User: What surface of precorrin-2 dehydrogenase does this 69-residue minibinder cover?

Target: MLPVHLDLTNKHVLIAGGGRVAARRTSALCMEPCSITIVSPDICDEMANLIETYQLTWKKKKVDAEDVKDAFLIVAATDDASVNEWMTHSALPHQLVNCVSQSELGNVIVPKVVRAGKVTISISTSGASPARTKQLAAAIETLLEQEDVDALDELYIERKKRQRKSR

Starting binder: VEEQEREYERLFERARGSADALRRLLKRLARRLDRAGGDKRLKKSLRRQIRRTNAVFRRVAEEERQAAQ

Predicted structure:
């Protein structure tokens, strides 16, 4: 599988599901400048907190074809594997689908991401070791945090200079 | 809560010019909200900080995307 980084700016993301896995995907996507819609009859407390905090759209119903139609990224994370499979097969060729119950059915996986300034690192063990992925991400995050502080200060100064010049 | 609010204002001022820095601040605030437990005053303050930071983040991210084209 080819690793790529997506620009989700102004893209529509469908989260089909309201359980803990759906909430964790939603939490990561809240760090991106995308539009998120949650479609689920019920939501867990973690999802309710995300909806309140980030003022997300929640449609309290089961997912249907109309919900799938306009999404750029679909997270198929319902508790019904046949519904998740249906979404994967219903997706158009340009739509990205993360099928949470059967990752081989979708065309995208959501890896662990570490960011520091302009540096973005994605980490995947293809589900073999979530604990090892988390440990690697923490080690890399520590390594990069020192560089991020310096880069932030330089970027802040450069932006202030550009604001003065462009007037 | 007052100490946390002062720390937030310092961090936000340093971050407000960079989408990546604002995203990092959002992640930090989200972690603190998760750890706030039953402290309703702290939770309310953190949610307000997240909403403000997220609004600026979305604007700065769009500006950076346009400048890269």
């Amino acid at each position: 599988m080819l690793p790529v980084h997506l620009d989700l700016t102004n893209k529509h993301v469908l989260i089909a599901g309201g359980g803990r896995v759906a909430a964790r995907r939603t939490s990561a996507l809240c760090m991106e400048p995308c539009s998120i819609t949650i479609v689920s009859p019920d939501i867990c407390d973690e999802m309710a907190n995300l909806i309140e905090t980030y003022q997300l759209t929640w449609k309290k119903k089961k997912v249907d074809a109309e919900d799938v139609k306009d999404a750029f990224l679909i997270v198929a994370a319902t508790d019904d594997a046949s519904v998740n499979e249906w979404m994967t097969h219903s997706a158009l060729p340009h739509q990205l689908v993360n099928c949470v119950s059967q990752s081989e059915l979708g065309n995208v996986i959501v890896p662990k991401v570490v960011r520091a300034g302009k540096v973005t690192i994605s980490i995947s063990t293809s589900g073999a070791s979530p604990a090892r992925t988390k440990q690697l991400a923490a080690a890399i995050e520590t390594l990069l945090e020192q560089e991020d502080v310096d880069a932030l200060d330089e970027l802040y100064i450069e932006r202030k200079k550009r604001q003065r010049k462009s007037r | 809560v007052e100490e946390q609010e002062r720390e937030y204002e310092r961090l936000f001022e340093r971050a407000r010019g960079s989408a990546d820095a604002l995203r990092r601040l959002l992640k930090r605030l989200a972690r603190r909200l998760d750890r706030a437990g039953g402290d309703k005053r702290l939770k309310k303050s953190l949610r307000r900080q997240i909403r403000r930071t997220n609004a600026v983040f979305r604007r700065v991210a769009e500006e950076e995307r346009q400048a890269a084209q």

Advisor: Its second and third helices cover the target's helix end and loop at C30 to C34, a helical patch from N49 to Y54, and a loop bearing D7, T9 and N10. All structures and binding effects here come from computation, not measurement.

User: Is the binder improved by L26A/R51K?

Advisor: It appears not; predicted binding is far worse, with no reliable pose. Binder L26 only grazes target M31, while R51 hydrogen-bonds to the backbone of target E52 and T53. Lysine may not reproduce arginine's bonds, but either mutation could be responsible.

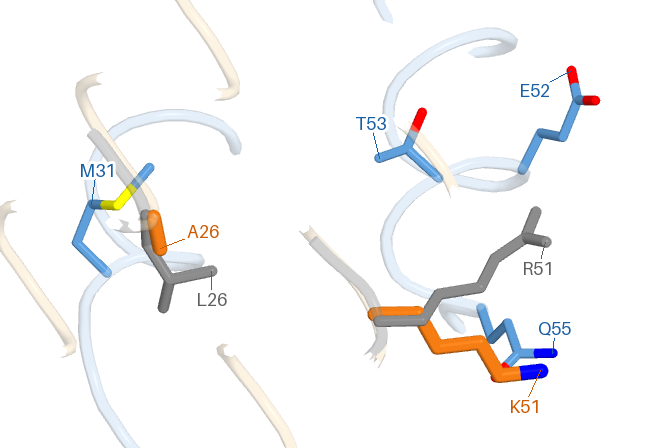
L26A/R51K overlaid on the earlier pose near target M31, E52 and T53, with old side chains gray, new ones orange and target residues blue. Only one of the repeated predictions is pictured each time, with dashes for its possible hydrogen bonds; some don't hold up in repeat predictions, and the text doesn't count them.

User: Would R23D/E63D make it better?

Advisor: Probably not; it looks far worse, and no convincing pose emerges. Binder E63 has no steady contact, but R23 bonds to target M31's backbone and forms a salt bridge with E32. Placing a negative charge near that glutamate is the likelier problem.

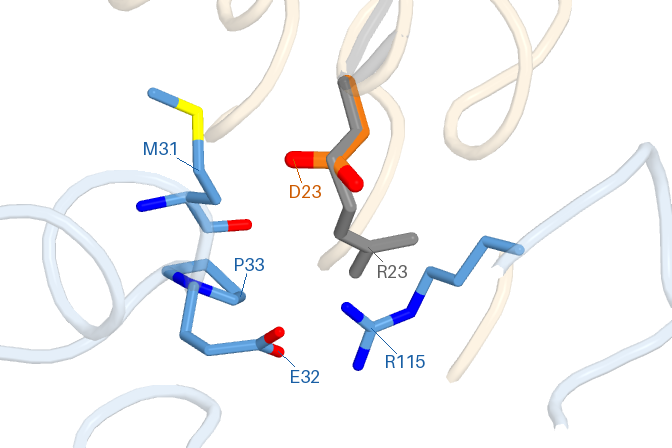
R23D overlaid on the earlier pose near target M31, E32 and R115.

User: Does R14A/A68N make it a weaker binder?

Advisor: No, a stronger one in the prediction, and it becomes the best design so far. Binder position 14 gives up only a glancing touch on target Y156, while N68's amide adds a hydrogen bond to target K160. That bond may help, though the mutations aren't tested separately.

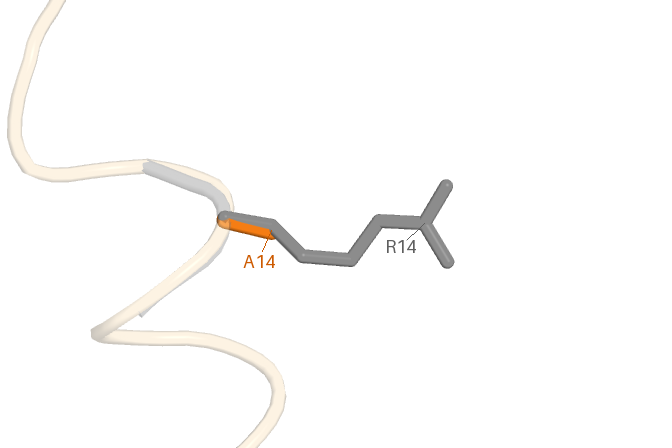
R14A, with the old binder overlaid on the new pose and no target residue close enough to draw.

User: I need something at least as good as that. Does R24E/L26V clear the bar?

Advisor: No, it is predicted to fall short. On the binder's second helix, position 24 goes from brushing target G117 to brushing R115, and V26 sits more firmly against M31. However, binder R23 loses its backbone bond and F57 leaves target E32 and P33, which may outweigh that gain.

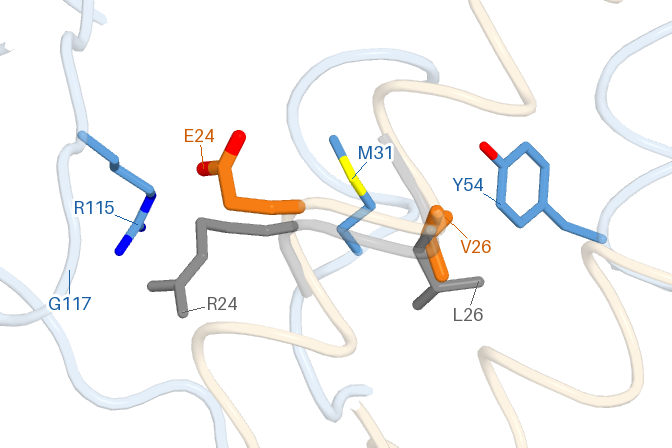
R24E/L26V near target M31, R115 and G117.

User: Would R16K/R58M bind less well than the best design so far?

Advisor: No, it is expected to bind better, and both mutations carry forward. Binder position 16 makes no steady contact either way. At 58, methionine trades arginine's bond to target C34's backbone for packing against C34, and keeps P33. Binder L26 also settles against target M31. A flexible, nonpolar side chain plausibly suits this proline and cysteine, although K16 may contribute.

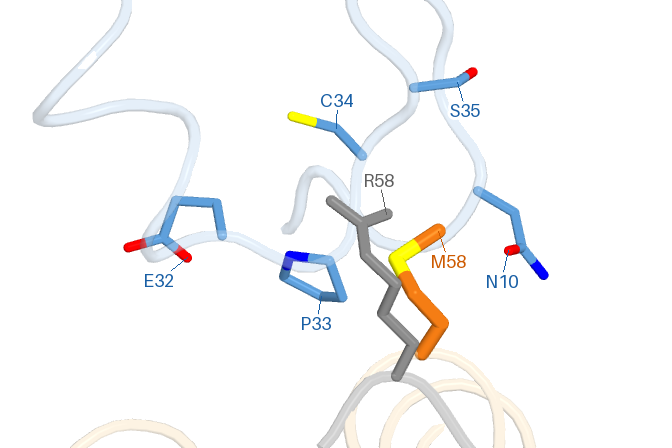
R58M beside target P33 and C34.

User: Would N54R compromise the hold on the target?

Advisor: Unlikely; the hold is predicted to tighten greatly, making this the best design so far. Asparagine, on the binder's third helix, hardly reaches target C30. Arginine hydrogen-bonds to the backbone of C30, E32 and C34, and lies against C30 and target Y54. Its length and spread of donors seem well matched to carbonyl oxygens exposed where a helix ends.

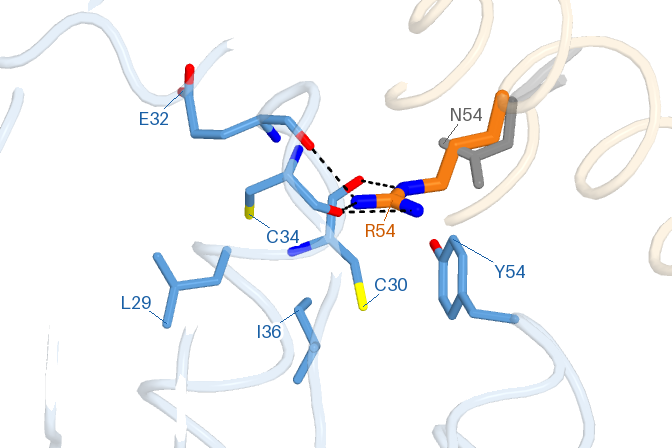
N54R among target C30, E32, C34 and Y54.

User: Is that design improved by R51D?

Advisor: It appears not; modelled binding worsens sharply. Binder R51 bonds to the backbone of target E52 and T53 and rests on Q55, whereas aspartate only skims Q55. Short and negative, it cannot donate hydrogen bonds to those carbonyls. Binder R47 also loses its bond to T53.

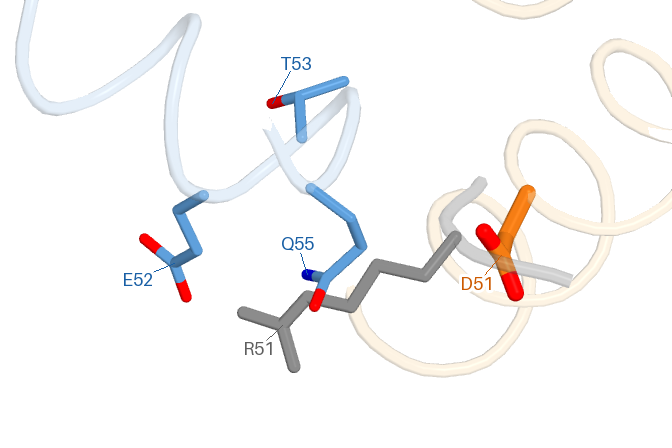
R51D near target E52, T53 and Q55.

User: Would L33V/I50V make the binder better?

Advisor: Probably not; it looks about unchanged, so neither is kept. Like the larger originals, binder V33 still meets target T53, and V50 meets T53 and Y54. This patch seems to tolerate slightly smaller hydrophobic side chains.

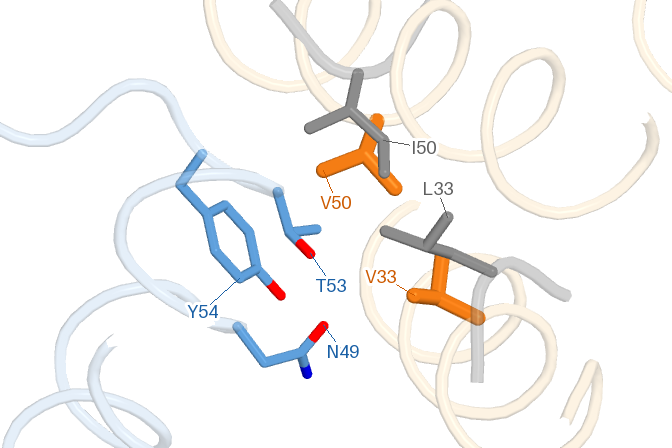
L33V/I50V beside target T53 and Y54.

User: Does A61L weaken binding?

Advisor: Yes, it is predicted to be much weaker. Binder A61 sits against target P33; with leucine, that contact disappears and the pose shifts. Binder R23 loses its bonds to target M31 and E32, despite new contacts elsewhere. There is probably too little room for leucine over the proline.

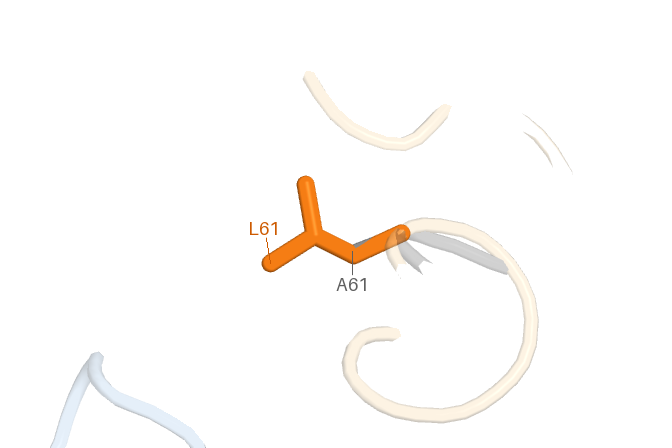
A61L, with the old binder overlaid on the new pose and no target residue close enough to draw.

User: Does R47N/F57R at least match the best design so far?

Advisor: No, it falls far short in the prediction. Binder N47 keeps target T53 but lacks arginine's bond to N49 and salt bridge with E52. At 57, a ring covering target M31, E32 and P33 becomes an arginine that bonds to M31's backbone, pairs with E32 and still touches P33. Binder R23 loses its own M31 bond, perhaps through competition. Either mutation could explain the drop.

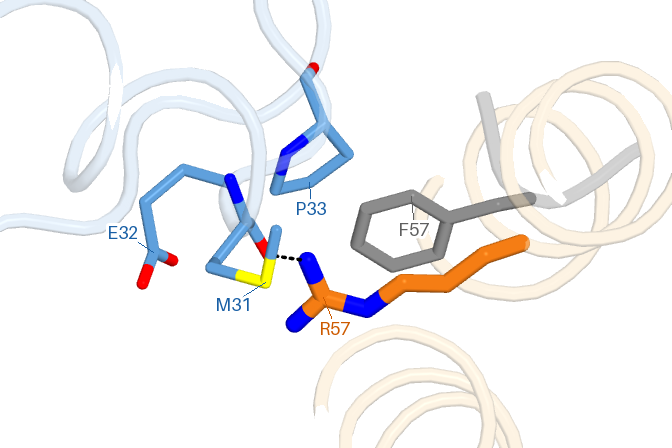
F57R beside target M31, E32 and P33.

User: Would R23K/I50L bind less well?

Advisor: Yes, less well, as modelled. Binder L50 keeps isoleucine's contacts with target T53 and Y54. K23 retains the E32 salt bridge but not the M31 backbone bond, so charge alone may be insufficient. Binder L33 also leaves T53 and R47 loses N49, so L50 could share the blame.

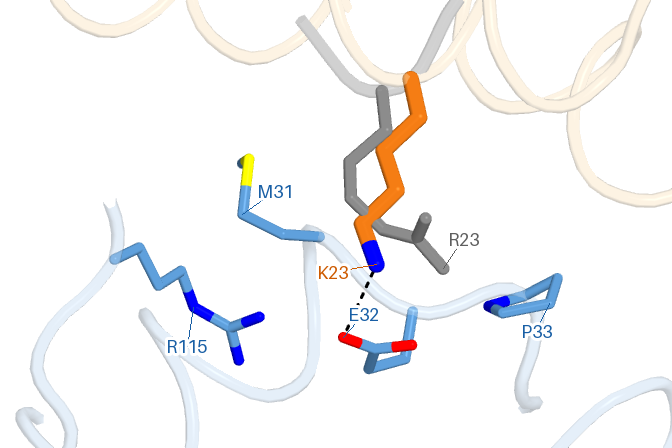
R23K near target M31 and E32.

User: Would A30P/R51Y compromise the hold?

Advisor: Yes, it is predicted to do so severely. Binder Y51 still rests on target Q55 but loses the backbone bonds to E52 and T53. Binder position 30 only grazes target M31 and Y54 either way, yet proline could distort the second helix, where L33 loses T53. Both are plausible causes.

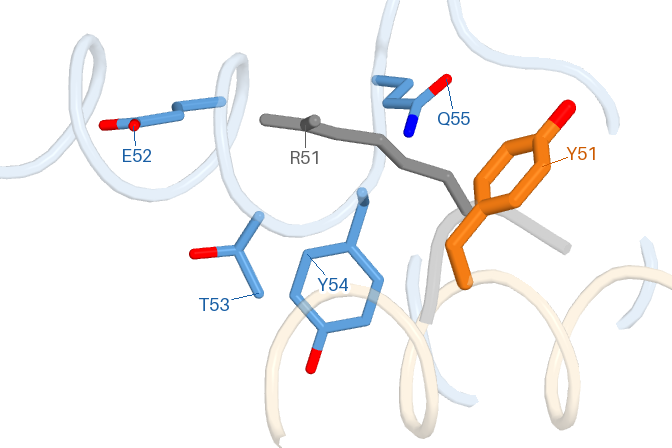
R51Y near target E52, T53 and Q55.

User: Is the binder improved by R65F?

Advisor: It appears not; predicted binding hardly changes, and R65 stays. Both side chains lean on target T9. The starting design's salt bridge from R65 to target D7 is already absent, so removing the charge probably costs little.

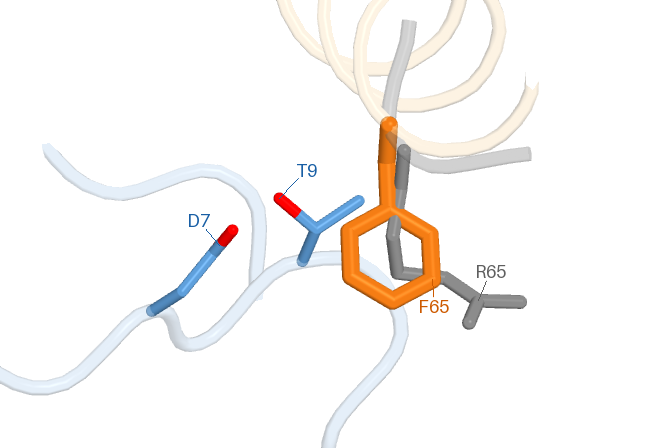
R65F near target D7 and T9.

User: Would R23H make it better?

Advisor: Probably not; it looks far worse. Histidine keeps the bond to target M31's backbone but, being shorter and mostly neutral, loses the E32 salt bridge. Binder F57 also comes off M31. The backbone bond alone seems insufficient.

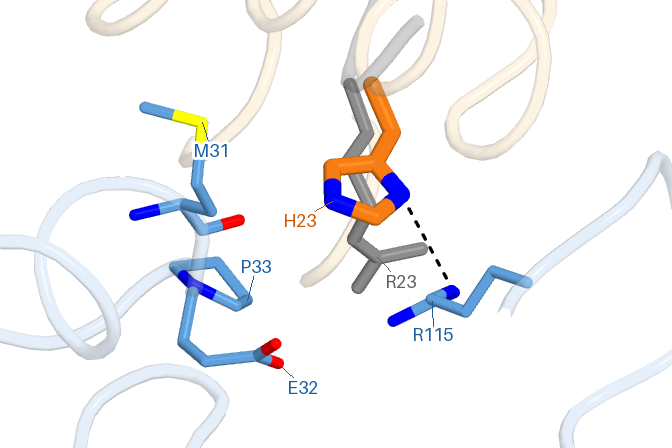
R23H near target M31 and E32.

User: Does K27R make it a weaker binder?

Advisor: No, computed binding is about the same, and K27 stays. Either residue lies against target M31 with its positive charge near target R115. Arginine adds packing against R115 while binder R47 loses its bond to N49, with no evident net benefit.

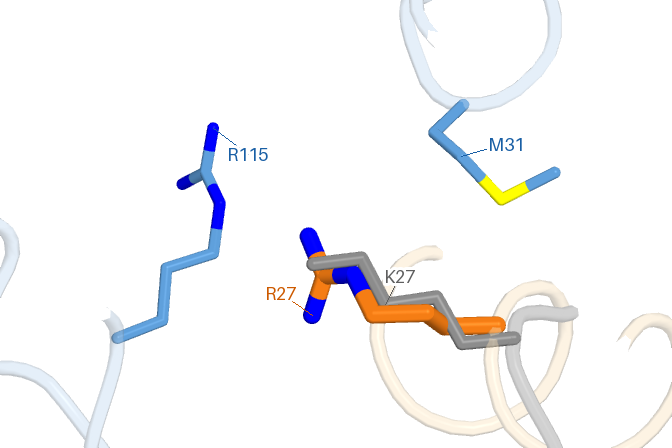
K27R beside target M31 and R115.

User: Does R23M clear the bar set by the best design so far?

Advisor: No, it is predicted to fall far below, without a dependable pose. Methionine removes a positive charge near target R115, but can replace neither the E32 salt bridge nor the M31 backbone bond. Those polar links apparently matter more than any repulsion.

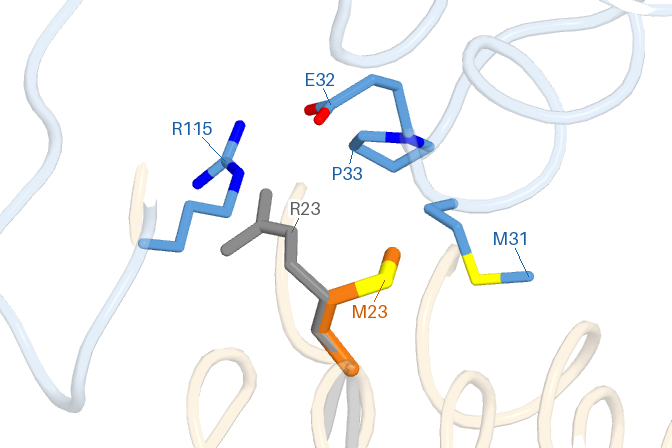
R23M overlaid on the earlier pose near target M31, E32 and R115.

User: Would K27R/L33K bind less well?

Advisor: No, about as well in the prediction, so it isn't adopted. Binder R27 adds a salt bridge with target E32. K33 keeps leucine's packing on T53 and hydrogen-bonds to N49 and T53, but binder R47 loses its bonds to those same residues. The gains and losses may cancel.

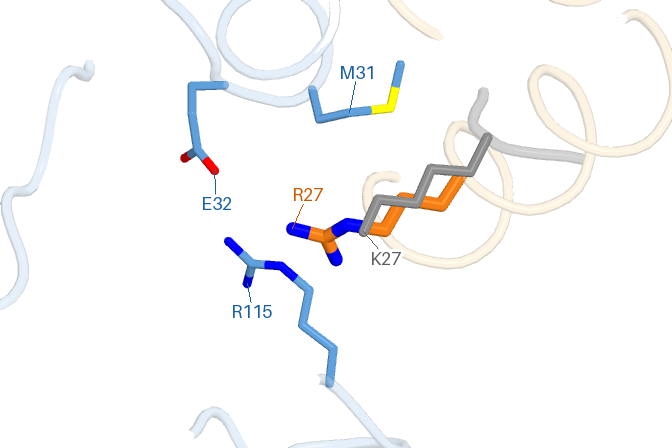
K27R beside target M31, E32 and R115.

User: Which design is best overall, and what does this target want?

Advisor: The best carries R14A/R16K/N54R/R58M/A68N and is predicted to bind far better than the start, with a confidently modelled interface.

Final binder: VEEQEREYERLFEAAKGSADALRRLLKRLARRLDRAGGDKRLKKSLRRQIRRTRAVFMRVAEEERQANQ

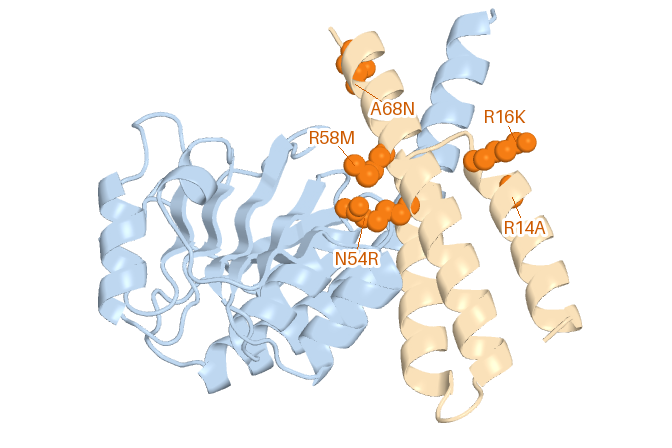
The final complex, with the target pale blue, the binder pale orange and side chains that differ from the start as orange spheres.

The predictions favor binder arginines that reach the target's exposed backbone: R54 at C30, E32 and C34, R51 at E52 and T53, and R23 at M31, where it also pairs with E32. Mutations made alone support each of these positions.

Around them, the predictions favor nonpolar cover for target M31 to C34, with a small A61 against P33 and, on less direct evidence, F57 and M58. Binder I50 packs against target T53 and Y54, where valine also seems acceptable. R47, bonding to target N49, E52 and T53, looks worth keeping, though it is never changed alone. Binder positions 27, 33 and 65 tolerate the substitutions tried.

The predictions argue against replacing R23 or R51, adding bulk at 61 and, less certainly, putting proline into the second helix.